The target is a THAP-type domain-containing protein from Parasteatoda tepidariorum: MPRTCSVFGCRGNFRYGPKVSAFRFPRDPELAKIWAKCTMRKDFKPLENSRICELHFHKDDIIREISGFDEKTNRLITCRLQNPRMRKGAVPLYPLAP

The starting antibody Fv, numbered sequentially along each chain: VH: EVQLQQSGPELVKPGASVKMSCKASGYTFTSHFMHWVKQKPGQGLEWIGYISIAFDETKYNEKFKGKATLTSDKSSSTAYMELSSLTSEDSAVYYCARLYDDGYWGQGTLVTVSA VL: DIVMTQSPATLSVTPGDRVSLSCRASQSVDDDFHWYRQKSHESPRLLIKYADELDSGIPSRFSGSGSGSDFTLSINSVEPEDVGVYYCQNSYDFPYTFGSGTKLEIK

All structures and effects on binding here are computed, not measured.

## Step 1

Which is predicted to bind more tightly, the starting design or a variant with heavy F33R, heavy H35L and light S91F? The starting design, by far, so it remains the incumbent. Heavy F33 packs against target E48, heavy H35 hydrogen-bonds to it, and light S91 grazes target N49. The variant has no reliable pose, so contacts cannot single out a cause.

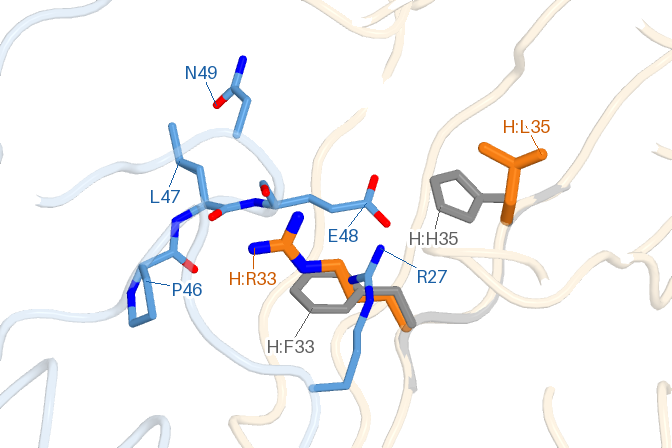
Heavy F33R and H35L overlaid on the earlier pose near target E48, with old side chains gray, new ones orange and target residues blue. Throughout, dashed lines are the polar contacts of just the one model drawn; the text goes by what most predictions agree on, which may be fewer bonds.

## Step 2

If built, would a variant with heavy F55W and light D31K be expected to beat the incumbent? Most likely, yes, and both mutations carry forward. The larger heavy W55 keeps contact with target A32, K33, K45 and P46 and also reaches helix residue A36. Light K31 gains a hydrogen bond to target Q82. Either could help, and losing heavy H35's bond to target E48 appears tolerable.

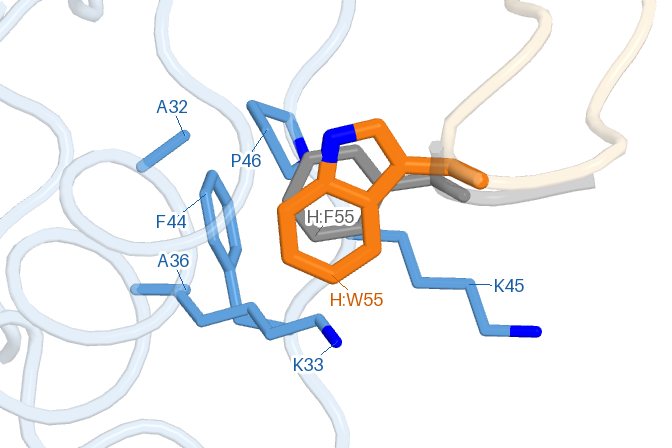
Heavy F55W among target A32, K33, A36, K45 and P46.

## Step 3

What is the likely effect of heavy S31D, heavy D101S and light S91D? A predicted loss in binding. Light D91 forms a salt bridge with target R24, but heavy D31 lies near the like-charged target D28. In CDR-H3, position 101 trades its salt bridge with target R27 for a hydrogen bond, and Y100 loses its bond to target E48. These costs may outweigh the new bridge.

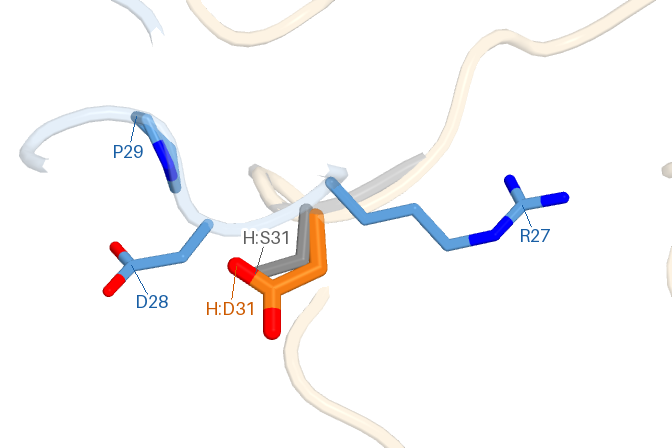
Heavy S31D beside target R27, D28 and P29.

## Step 4

Would heavy E57D with heavy D101S make predicted binding worse or better? Worse. The shorter heavy D57 still touches target K45 but loses the salt bridge. Heavy S101 and neighboring D102 form no salt bridge with target R27, where both aspartates had one. D101S recurs from step 3, making it a suspect.

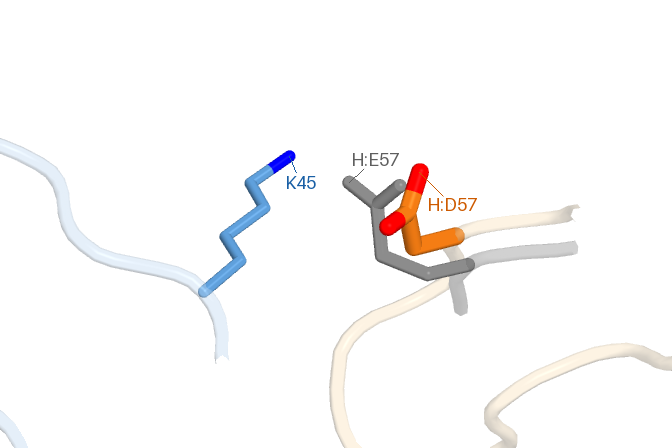
Heavy E57D next to target K45.

## Step 5

Say we introduce light Y50M and light F94L: is a gain, a loss or no real change predicted? A large loss. Methionine lacks the hydroxyl that lets light Y50 hydrogen-bond to target R24, and leucine lacks the flat ring that light F94 lays against target L47 and N49. With no dependable pose, either explanation is tentative.

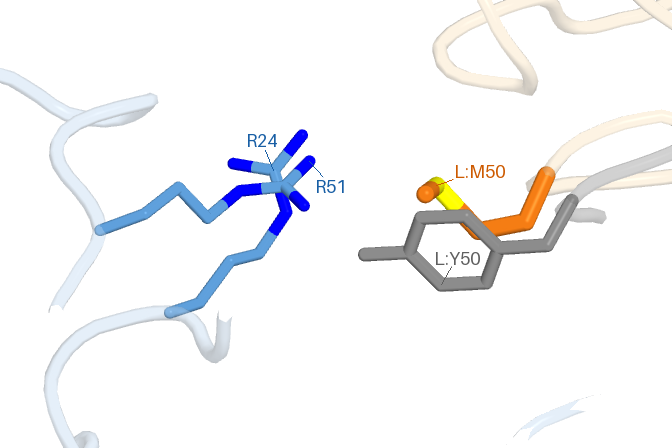
Light Y50M near target R24 and R51.

## Step 6

True or false: heavy H35Y with light D32Q changes predicted binding very little. False; it deteriorates sharply, and no convincing pose emerges. Neutral glutamine cannot reproduce light D32's salt bridges to target R3, R24 and R51. Heavy H35 only brushes target E48, though a bulkier tyrosine might crowd that spot.

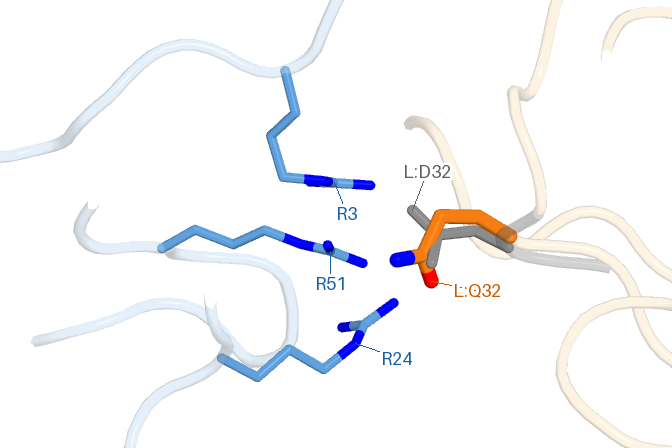
Light D32Q overlaid on the earlier pose near target R3, R24 and R51.

## Step 7

Which is predicted to bind more tightly, the incumbent or its variant with heavy S31D and heavy E57N? Neither; they look equivalent, and the incumbent stays. Heavy D31 rests against target R27 as serine does, while heavy N57 gives up the salt bridge to target K45. That bridge seems dispensable, which strengthens the suspicion of D101S in steps 3 and 4.

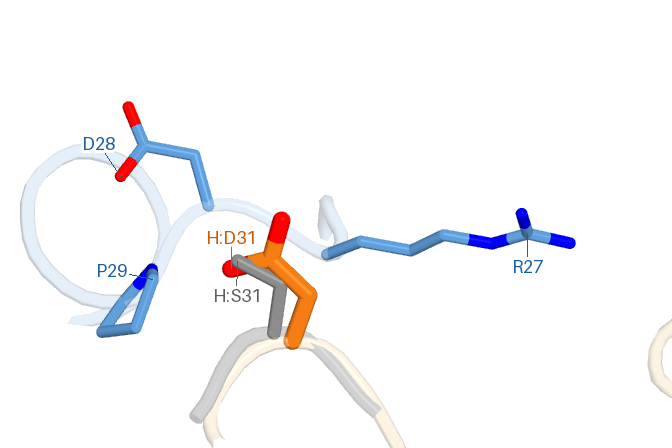
Heavy S31D beside target R27, D28 and P29.

## Step 8

Would a variant with heavy H32L, heavy F33Y and light Y92N be expected to beat the incumbent? Most likely, yes, and all three are kept. Heavy L32 has no stable contact, but heavy Y33 takes over packing against target R27 while retaining target E48. Light N92 lets go of target R3 yet keeps hydrogen bonds to target M1 and N49. The contacts do not reveal which mutation helps.

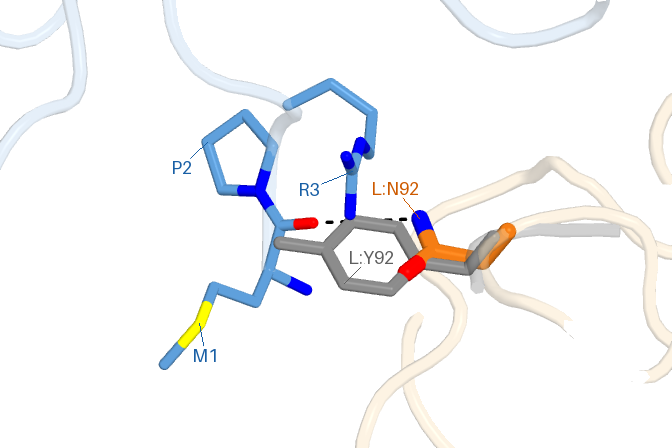
Light Y92N by target M1, P2 and R3.

## Step 9

What is the likely effect of light N92Y with light Y96N? A predicted loss in binding. Restoring light Y92 recovers its contacts with target R3, but the short light N96 loses the tyrosine's packing and hydrogen bond with target E48. Light D32's bridge to target R24 also goes. Poorer coverage of E48 is a plausible cause, though the reversion may contribute.

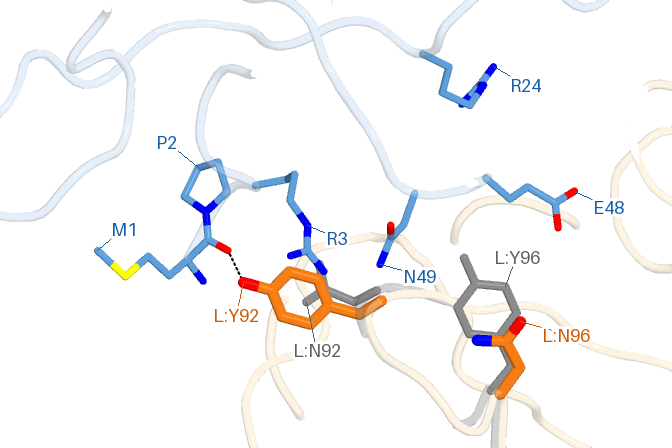
Light N92Y and Y96N with target M1, R3, R24, E48 and N49.

## Step 10

Would heavy S31E with light F94Y make modelled binding worse or better? Worse. Light Y94 keeps its packing and adds hydrogen bonds to target N49 and the backbone of target E48. Heavy E31 still touches target P29 but brings negative charge near target D28. Repulsion may be responsible, or the new hydroxyl may cost more to bury than its bonds repay.

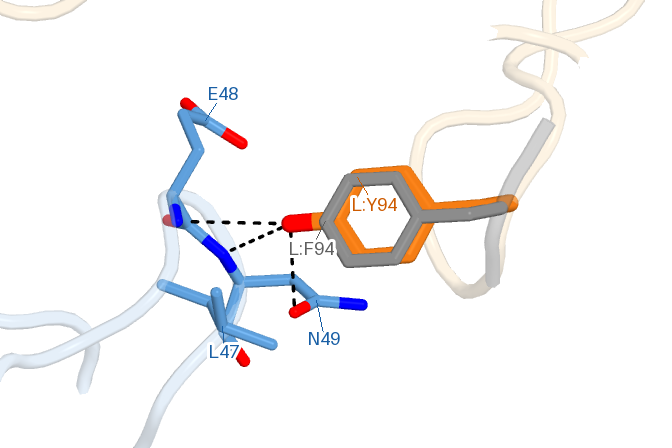
Light F94Y against target L47, E48 and N49.

## Step 11

Say we introduce heavy D101T and light D32E: is a gain, a loss or no real change predicted? A large loss. Light E32 preserves the salt bridges to target R24 and R51, whereas heavy T101 loses both packing and charge pairing with target R27. This again points to position 101, although the longer glutamate may disturb light S91, whose hydrogen bond to R24 disappears.

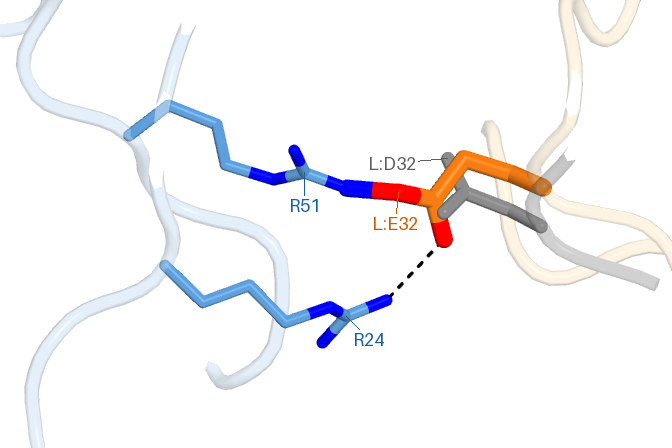
Light D32E facing target R24 and R51.

## Step 12

True or false: light K31S with light Y50Q changes predicted binding very little. False; it improves, and this variant becomes the incumbent. Light S31 keeps the hydrogen bond to target Q82. Light Q50 loses the bond to target R24, while nearby light E53 gains a salt bridge to target R85. Removing a positive charge and a bulky ring may ease the approach to this arginine-rich surface.

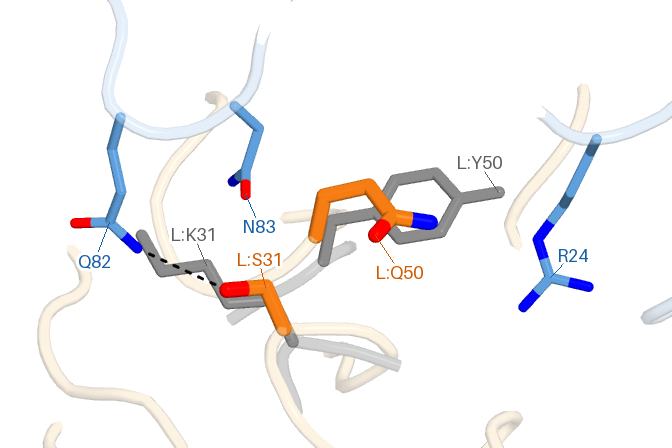
Light K31S and Y50Q near target R24, Q82 and N83.

## Step 13

Which is predicted to bind more tightly, the incumbent or its variant with heavy A54L and light D30F? Neither; they look even, so the incumbent stays. Heavy L54 packs more fully against target P29. Light position 30 shifts from target M1 and P2 to R3, and light S28 loses its bonds to M1. Gains and losses may cancel.

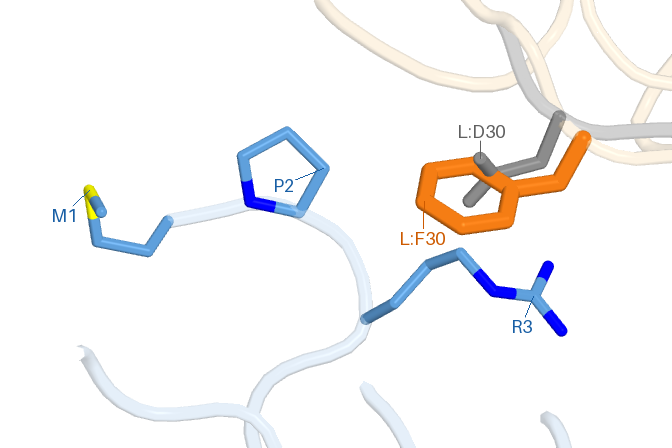
Light D30F by target M1, P2 and R3.

## Step 14

Would a variant with heavy S31Q and light F94V be expected to beat the incumbent? Probably not; it would fall far short. Heavy Q31 picks up target P29, but light V94 loses steady contact with target L47 and N49, and heavy W55 slips off target A36. Valine seems too small to replace the ring.

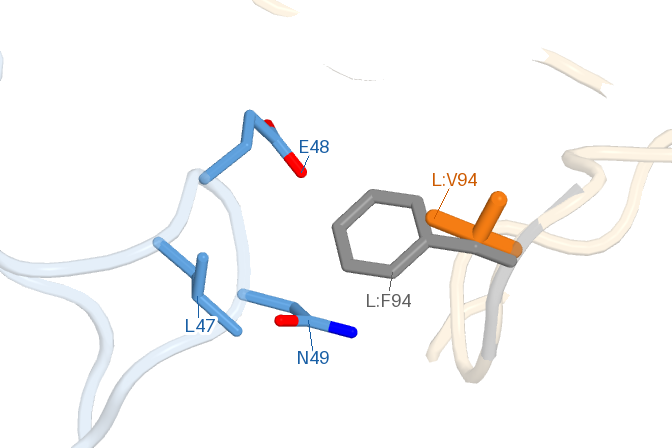
Light F94V near target L47, E48 and N49.

## Step 15

What is the likely effect of heavy Y100D with light F94Y? A large predicted loss in binding. Light Y94 makes the same extra bonds as in step 10. Heavy Y100 hydrogen-bonds to both target R24 and E48 and packs against the latter. Aspartate pairs with R24 but confronts E48 with like charge, so this position probably suits a neutral side chain that serves both.

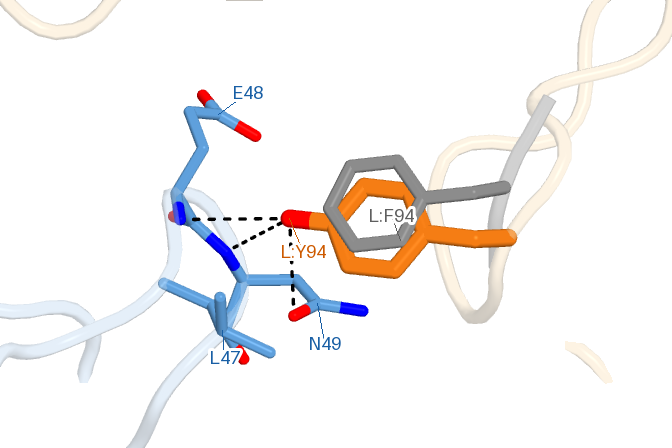
Light F94Y beside target L47, E48 and N49.

## Step 16

Would light Q50E, S91E and Y96R make predicted binding worse or better? Much worse. Light E50 forms salt bridges with target R3, R24 and R51, and light E91 with R24. However, E91 sits near target E48, light R96 fails to replace the tyrosine's hold on E48, and heavy Y100 loses its bond there too. Added salt bridges apparently cannot compensate.

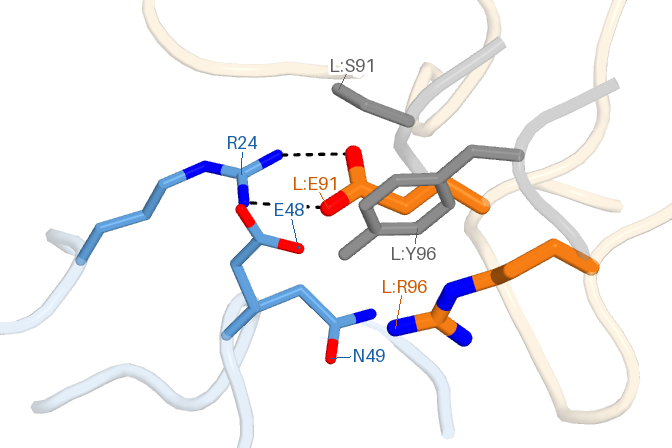
Light S91E and Y96R around target R24, E48 and N49.

## What this target wants

The best design comes from step 12 and carries heavy H32L, F33Y and F55W with light D31S, Y50Q and Y92N. It is predicted to bind far better than the start, with moderate confidence in its interface.

Its sequence: VH: EVQLQQSGPELVKPGASVKMSCKASGYTFTSLYMHWVKQKPGQGLEWIGYISIAWDETKYNEKFKGKATLTSDKSSSTAYMELSSLTSEDSAVYYCARLYDDGYWGQGTLVTVSA VL: DIVMTQSPATLSVTPGDRVSLSCRASQSVDSDFHWYRQKSHESPRLLIKQADELDSGIPSRFSGSGSGSDFTLSINSVEPEDVGVYYCQNSNDFPYTFGSGTKLEIK

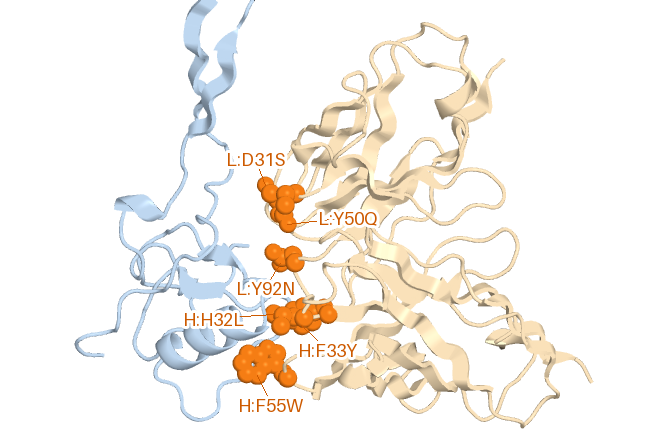
The final complex, with the target pale blue, the binder pale orange and side chains that differ from the start as orange spheres.

Because mutations always come in groups, individual preferences are inferences. The predictions favor surrounding target E48 with tyrosines, which both pack and donate hydrogen bonds: heavy Y33, Y50 and Y100 and light Y96. They also favor phenylalanine at light 94 against target L47 and N49, and a large aromatic at heavy 55 between the target's A32–A36 helix and K45–P46 loop.

For the target's arginines, they favor well-placed acids: light D32 for R24 and R51, heavy D101 and D102 near R27, light D93 for R3 and light E53 for R85. Neutral polar side chains suit light 31, 50, 91 and 92, while the bridge from heavy 57 to target K45 looks optional.

They disfavor adding acids close to target E48 or D28, replacing light F94 or Y96, and removing the aspartate at heavy 101. Extra hydrogen bonds or salt bridges alone do not ensure better predicted binding.